The target is bacterial 6,7-dimethyl-8-ribityllumazine synthase.

Target sequence: MNQSSTNQHDFNPANKRIAILHAAWHEDIVMNCVNAFTEELSARGYTKDLIDLISVPGAYEIPLQAKLLAKSGQYAAIAGTALVVDGGIYRHDFVAQTVCSALMQVQLETEIPVVTAVLTPHNFHEHDEHKNYFSRHFVKKGAELANACDQAIRLTKSAKKLA

Starting minibinder sequence: SMRLLLLAIAFMNNFKNNGLDPGAAAAGLQEFYEAAKSAVGSPEGRDFAQAAFDVMREWVRQSEEDAPPDPEGERALRRALREVEDLINQ

Co-folded model of the target and the binder:
Amino acid sequence: MNQSSTNQHDFNPANKRIAILHAAWHEDIVMNCVNAFTEELSARGYTKDLIDLISVPGAYEIPLQAKLLAKSGQYAAIAGTALVVDGGIYRHDFVAQTVCSALMQVQLETEIPVVTAVLTPHNFHEHDEHKNYFSRHFVKKGAELANACDQAIRLTKSAKKLA
Amino acid sequence: SMRLLLLAIAFMNNFKNNGLDPGAAAAGLQEFYEAAKSAVGSPEGRDFAQAAFDVMREWVRQSEEDAPPDPEGERALRRALREVEDLINQ
């Protein structure tokens, strides 16, 4: 078999530790992502006890915490999730861009993959129907985040072996 | 290999956060194509480019299920996917 000994055959998700950082703002919505993320990774063979759920006050706190966790040597990947909404004239997209840029820097500095679900809805309204929509949307985003996390871990392992 | 890794991770993060935009996806795949040209010169680089491309392709497939209609962007995306596949398999 030409492909029987690929590096992907030796991958064992059960021994990989992962952190997911989640902002406390709109926690009822954001925790849908965290829960779906955990369940999807478990379905992929990751050990739930090795998935650390870490709450931070807000989106701006995610990059520093991610850097500290990545530098600890304990994690195969870091995930970050938040809902950043416009409070009228304030610039929610600037917050999200700043957080995502800082997380790219963490990846470059630590060589630990960082995947994100930091959403900045264009049309956020305070109606209950919008909250229900974003709650369901974050469930889907959590499953997608888990997929991206798994893929990023596998690609990072392969890339490091080629170095 | 690190360049291709970073492009694949950025690709996933962008569409996870913003939904599928087929034109932007096509542009990201075009950047990947250019970075992959040198990688496919060796068997190991080709294998990694294939693995990274498989991740990006699966991400597009999953995201298309909910994407709004965009015929021009979809054509550009299909072309970019074919071009990357052809590069890796030449």

All structures and binding outcomes here are computed predictions rather than measurements.

## Variant 1: position 55

Each variant is compared with the template, the best design so far, which at first is the starting binder. The first swap is V to E at position 55, in the binder's third helix, where valine rests against target Q151 and L155.

The prediction classes this variant as affinity-lowering. No reliable bound structure emerges, so the glutamate's contacts are unknown. A likely cost is placing a charge, which prefers water, against a nonpolar leucine.

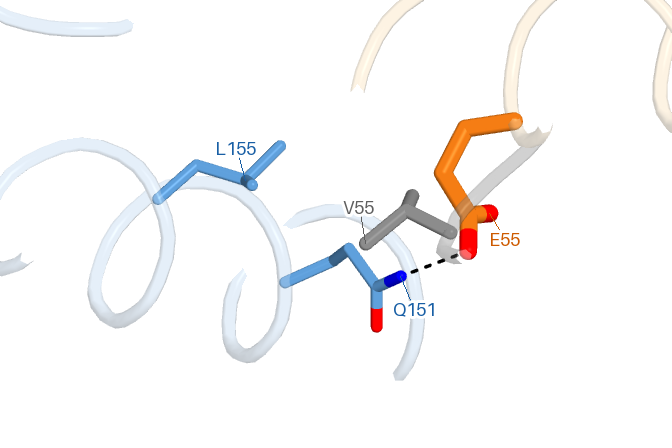
V to E at position 55 near target Q151 and L155, with the old side chain gray, the new one orange and target residues blue. These views use one predicted model apiece and draw its polar contacts as dashes; the discussion ignores those that don't recur across predictions.

## Variant 2: position 13

The swap is N to H at position 13, in the binder's first helix. The asparagine hydrogen-bonds to the backbone of V114 and T116 in a target strand.

Predicted affinity, with the template as reference, decreases sharply. The binder cannot be placed with confidence. Backbone groups in a strand have little freedom to move, so a histidine ring probably cannot meet them as the small amide does.

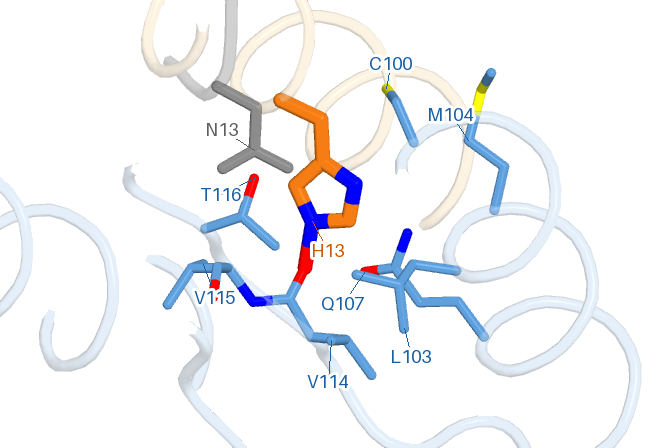
N to H at position 13, with target V114, V115 and T116.

## Variant 3: position 48

Next is F to M at position 48, in the third helix. The phenylalanine lies against a helical patch formed by target L155, S158, A159 and L162.

In predicted binding, the advantage goes to the template. The variant's bound arrangement is uncertain. Methionine is hydrophobic too, but its thin, flexible chain may cover this patch less well than a broad ring.

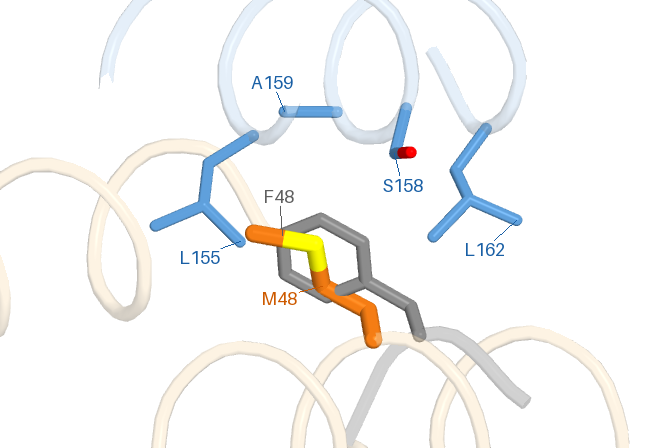
F to M at position 48, beside target L155, S158, A159 and L162.

## Variant 4: position 13

The swap N to Q at position 13 keeps the amide that bonds to the backbone of target V114 and T116, but sets it one carbon farther out.

With this swap, the binder is expected to bind the target less avidly than the template does. No dependable contacts can be assigned. The result suggests that the amide's reach matters as well as its chemistry.

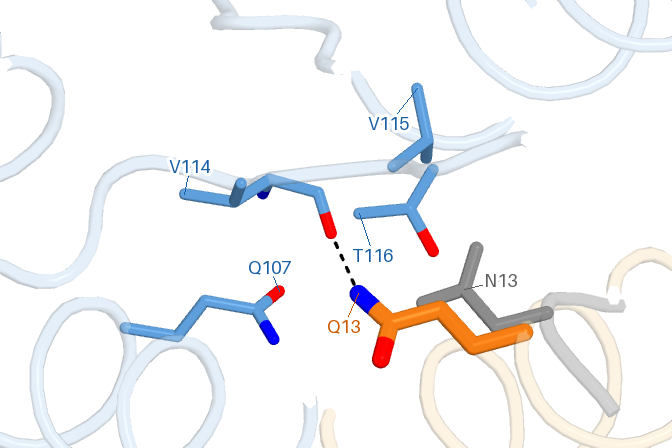
N to Q at position 13, near target Q107, V114, V115 and T116.

## Variant 5: position 17

Here the swap is N to H at position 17, in the first helix. This asparagine hydrogen-bonds to target T116 and to the backbone of target V118.

Against the template, the swap is predicted to leave binding about unchanged. Histidine keeps these bonds and also leans on target T116 and A117. Its ring nitrogens apparently stand in for the amide, but the added contact brings no clear benefit, and the template keeps N17.

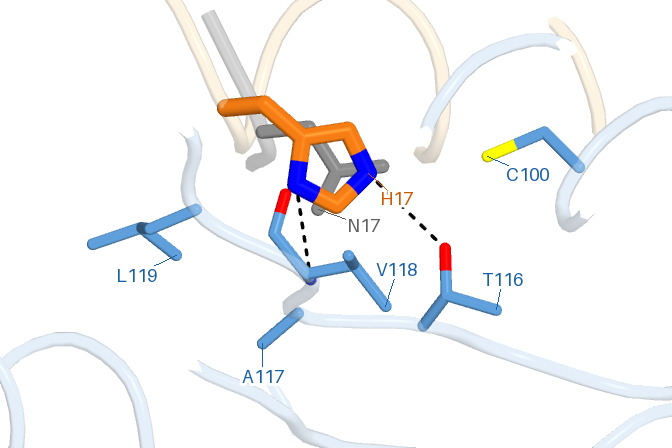
N to H at position 17, with target T116, A117 and V118.

## Variant 6: position 48

The swap F to I at position 48 puts a branched aliphatic side chain in place of the ring covering target L155, S158, A159 and L162.

This variant is computed to be affinity-lowering relative to the template. Its position on the target is unresolved. Isoleucine is shorter and branches near the backbone, so it may be unable to span the patch.

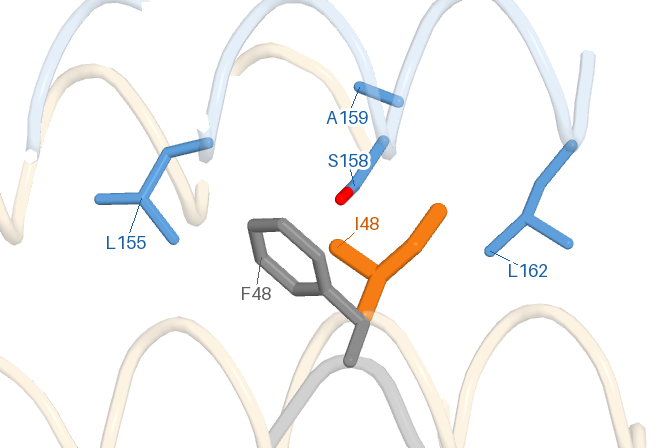
F to I at position 48, facing target L155, S158, A159 and L162.

## Variant 7: position 9

This variant carries I to W at position 9, in the first helix, where isoleucine touches target A152.

Relative to the template, modelled affinity falls steeply. There is no trustworthy structure of the complex. Tryptophan, the largest side chain, plausibly needs more room than this part of the interface offers.

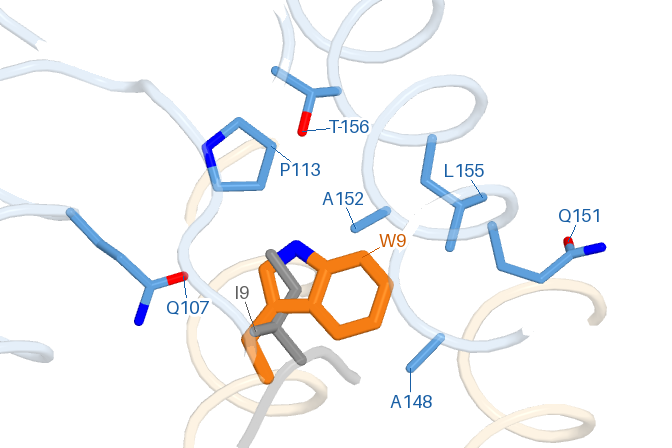
I to W at position 9, among target P113, A152 and neighbouring residues.

## Variant 8: position 13

The swap N to V at position 13 puts a small nonpolar residue where asparagine bonds to the backbone of target V114 and T116.

Between variant and template, the predicted advantage lies heavily with the template. The modelling settles on no convincing complex. Valine's side chain cannot form hydrogen bonds, which probably leaves the target's backbone groups without a partner.

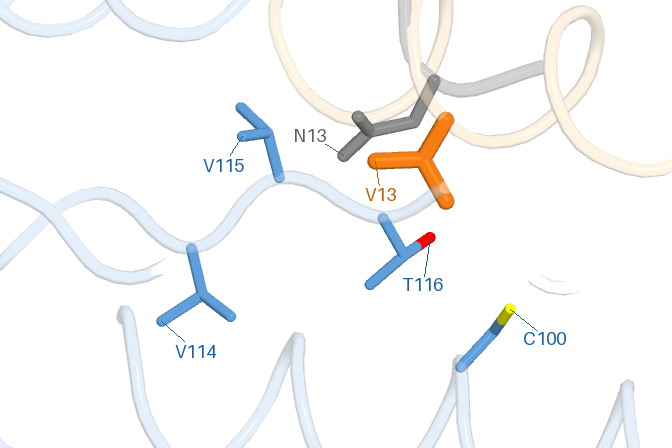
N to V at position 13, beside target C100, V114, V115 and T116.

## Variant 9: position 48

With F to R at position 48, a long, positively charged side chain replaces the ring that contacts target L155, S158, A159 and L162.

The prediction is that this binder may well bind less avidly than the template. Where the arginine would lie is unclear, but its charge seems poorly matched to a mostly nonpolar surface.

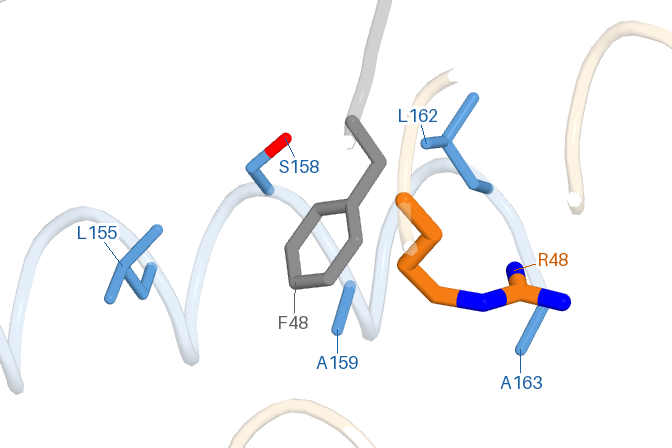
F to R at position 48, near target L155, S158, A159 and L162.

## Variant 10: position 5

The swap is L to Y at position 5, early in the first helix. The leucine sits against target L155 and T156.

Against the template, this is predicted to make a far poorer binder. No bound geometry is reliable enough to inspect. Tyrosine's longer, rigid ring and polar hydroxyl may fit badly in a space that accommodates leucine.

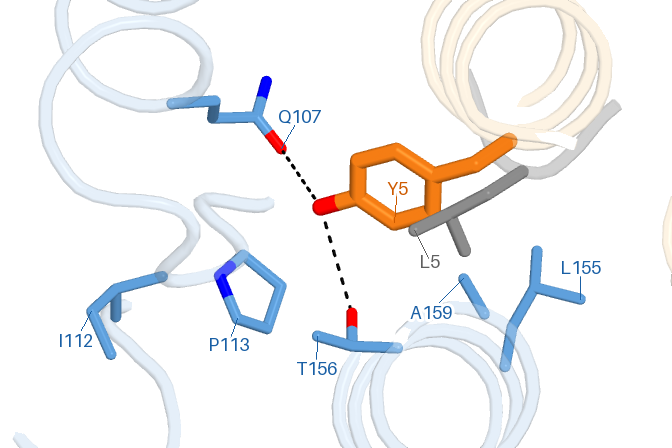
L to Y at position 5, with target P113, L155, T156 and A159.

## Variant 11: position 9

The swap I to S at position 9 puts a small polar residue in place of the isoleucine touching target A152.

The prediction marks this variant as strongly affinity-lowering compared with the template. Its contacts cannot be established. Serine probably gives up much of the nonpolar surface that isoleucine buries. Together with the tryptophan result, this suggests a preference for a medium-sized hydrophobic residue.

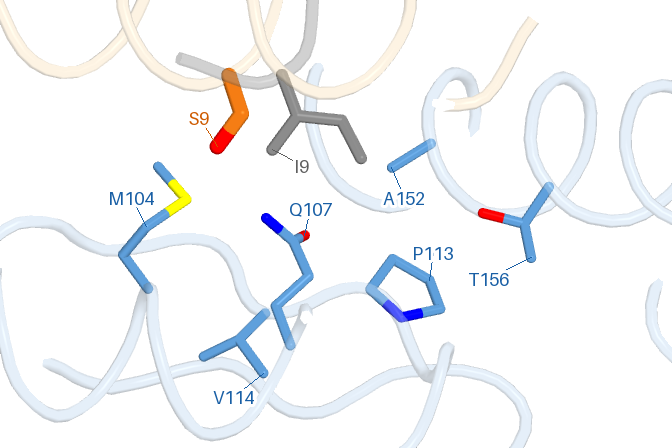
I to S at position 9, near target Q107, P113 and A152.

## Variant 12: position 51

The swap is A to E at position 51, in the third helix. The alanine only grazes target L155.

Predicted affinity, taking the template as reference, increases greatly. The glutamate lies along target L155 and hydrogen-bonds to target S158, while binder M2 gains contact with target E111. The longer side chain seems to do two jobs, covering the leucine with its carbons and offering its carboxylate to the serine. The contrast with glutamate at binder position 55 suggests that a charge needs a well-placed partner. This variant becomes the template, carrying E51 forward.

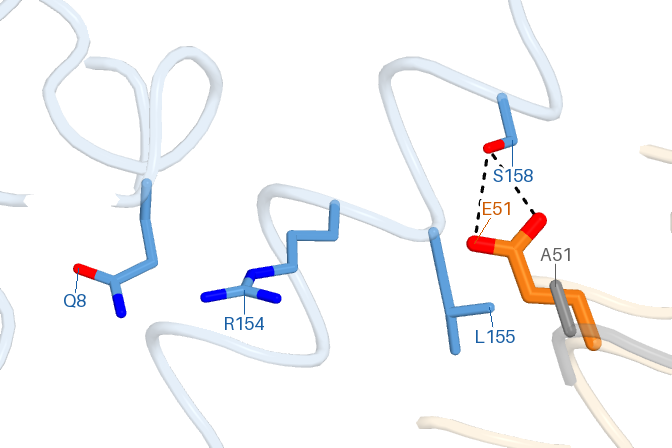
A to E at position 51, with target R154, L155 and S158.

## Variant 13: position 13

On the new template, the swap is N to I at position 13. Here the asparagine bonds to the backbone of target V114 and T116 and also touches target V115.

The computed comparison gives the template a large advantage. Isoleucine only brushes target V114 and T116. Binder I9 also loses contact with target P113, binder K16 with target A148, and binder N17 loses its hydrogen bond to target T116. The asparagine's backbone bonds therefore appear to help seat the first helix.

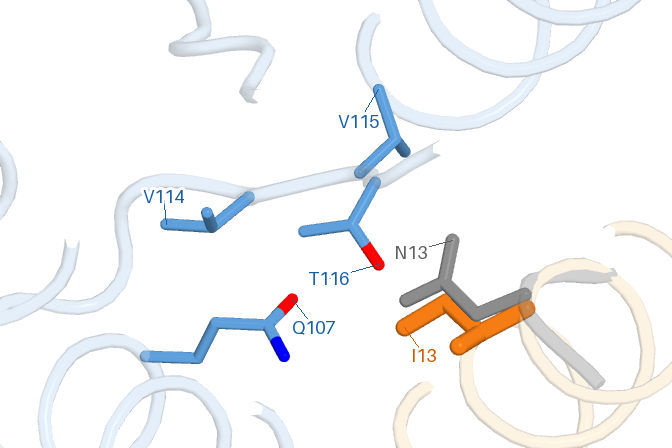
N to I at position 13, beside target Q107, V114, V115 and T116.

## Variant 14: position 59

Next is W to L at position 59, in the third helix. The tryptophan rests on target E144 and A148 and hydrogen-bonds to target Q151.

With this swap, the modelled binder may well hold the target less avidly than the template does. Leucine makes no lasting target contact. Binder M12 also parts from target Q151, and binder K16 loses its packing and backbone bond with target T116. Leucine probably lacks the reach of the indole ring, and its side chain has no hydrogen-bond donor.

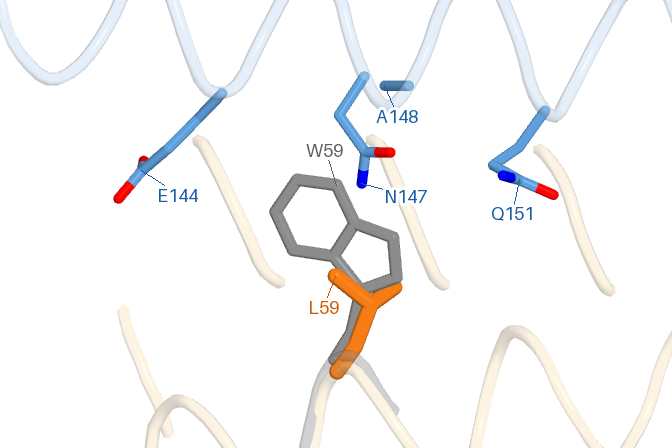
W to L at position 59, with target E144, N147, A148 and Q151.

## Variant 15: position 48

The swap F to H at position 48 puts a smaller, polar ring where phenylalanine covers target L155, S158, A159 and L162.

Against the template, the result is predicted to be a much poorer binder. Histidine hydrogen-bonds to target S158 and still touches S158, A159 and L162, but no longer reaches L155. Binder M12 also loses contact with target A152. The new bond apparently cannot repay the lost hydrophobic coverage.

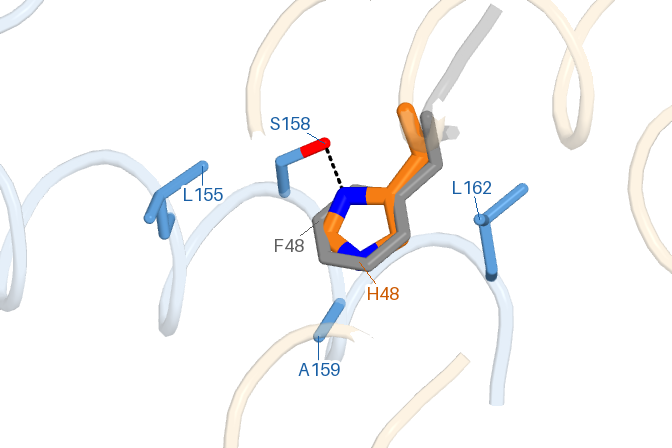
F to H at position 48, alongside target L155, S158, A159 and L162.

## Variant 16: position 16

The swap is K to L at position 16, in the first helix. The lysine hydrogen-bonds to the backbone of target T116 and contacts target T116, L145 and A148, while its own backbone bonds to target K141.

This variant is predicted to be strongly affinity-enhancing relative to the template. Leucine nestles against target T116, E144 and L145. The bond to target K141 remains, although the bond to T116 is gone. The site seems to favor a nonpolar side chain, perhaps because partly burying lysine's charge costs more than its hydrogen bond returns. The template now carries both L16 and E51.

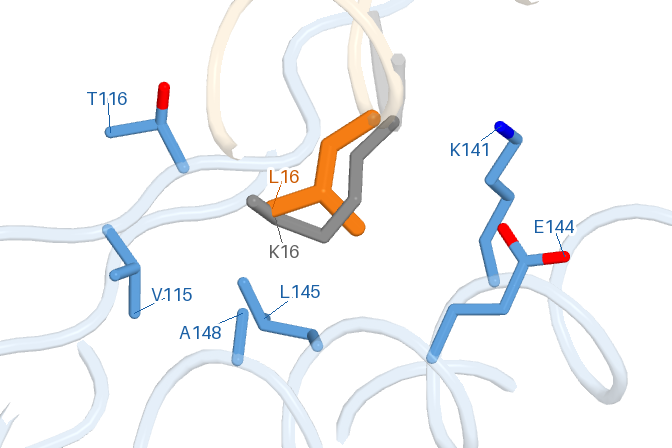
K to L at position 16, among target T116, K141, E144, L145 and A148.

## Variant 17: position 6

This variant carries L to H at position 6, in the first helix, where leucine contacts target M104, Q107 and L108.

Computed affinity, with the template as reference, is roughly maintained. Histidine still touches target M104 and L108 and now hydrogen-bonds to target Q107, which also gains contact with binder I9. These additions may offset the reduced hydrophobicity. The template keeps L6.

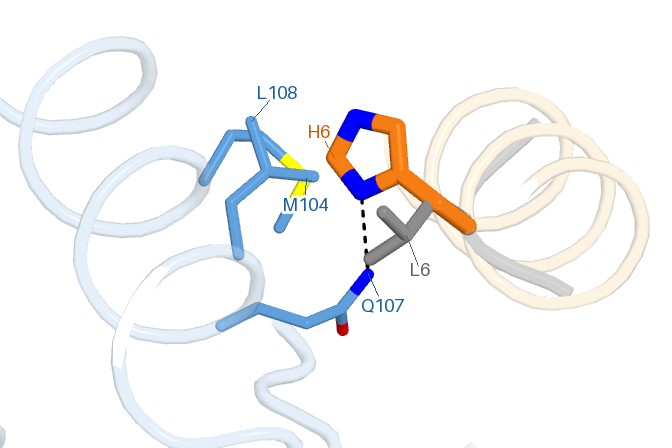
L to H at position 6, with target M104, Q107 and L108.

## Variant 18: position 9

The swap I to S at position 9 returns, now alongside binder L16 and E51. In this template, isoleucine touches target P113 and A152.

In predicted binding, the template has the advantage. Serine trades those contacts for a hydrogen bond to target Q107. Binder L16 gains contact with target A148 and binder N17 gains a bond to the backbone of target T116, but binder N13 stops touching target V115. Lost nonpolar packing is again the likely cost. The drop is less severe than before, perhaps because this template better tolerates a local defect.

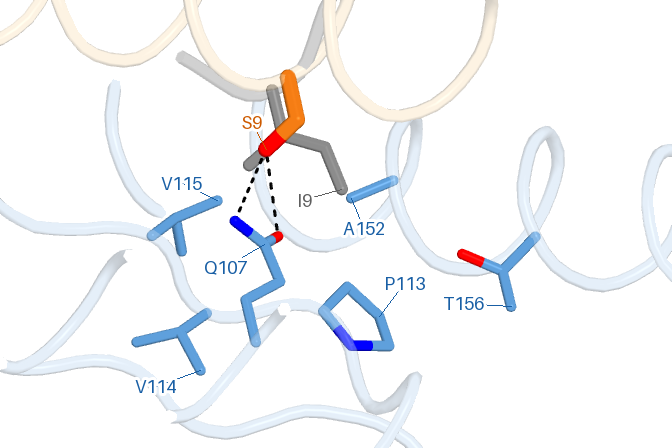
I to S at position 9, with target Q107, P113, V115 and A152.

## The design and its target

The best design overall is variant 16, which combines A to E at position 51 with K to L at position 16. It is predicted to bind far better than the starting binder, and its interface is modelled with confidence.

Final sequence: SMRLLLLAIAFMNNFLNNGLDPGAAAAGLQEFYEAAKSAVGSPEGRDFAQEAFDVMREWVRQSEEDAPPDPEGERALRRALREVEDLINQ

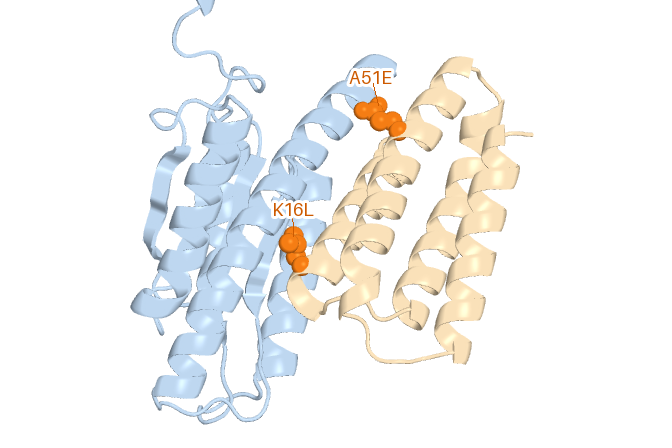
The whole final complex, with the target pale blue, the binder pale orange and the changed binder side chains, L16 and E51, as orange spheres.

The predictions favor a binder that combines precise hydrogen bonds to the target's strand with hydrophobic coverage of its helices. On the binder's first helix, position 13 calls for asparagine, which outperforms glutamine, histidine, valine and isoleucine. Position 17 accepts asparagine or histidine, while position 16 prefers leucine to lysine. Positions 5 and 9 favor medium-sized hydrophobic residues, leucine and isoleucine respectively, and position 6 tolerates leucine or histidine.

On the third helix, the predictions favor phenylalanine at position 48 and tryptophan at 59 for broad coverage, valine at 55, and glutamate at 51, where it reaches target S158. They argue against bulky aromatics at binder positions 5 and 9, serine at 9, a smaller side chain at 48 or 59, and the charged residues tried at 16, 48 and 55. At positions 9 and 48, they favor keeping nonpolar packing over trading it for a hydrogen bond.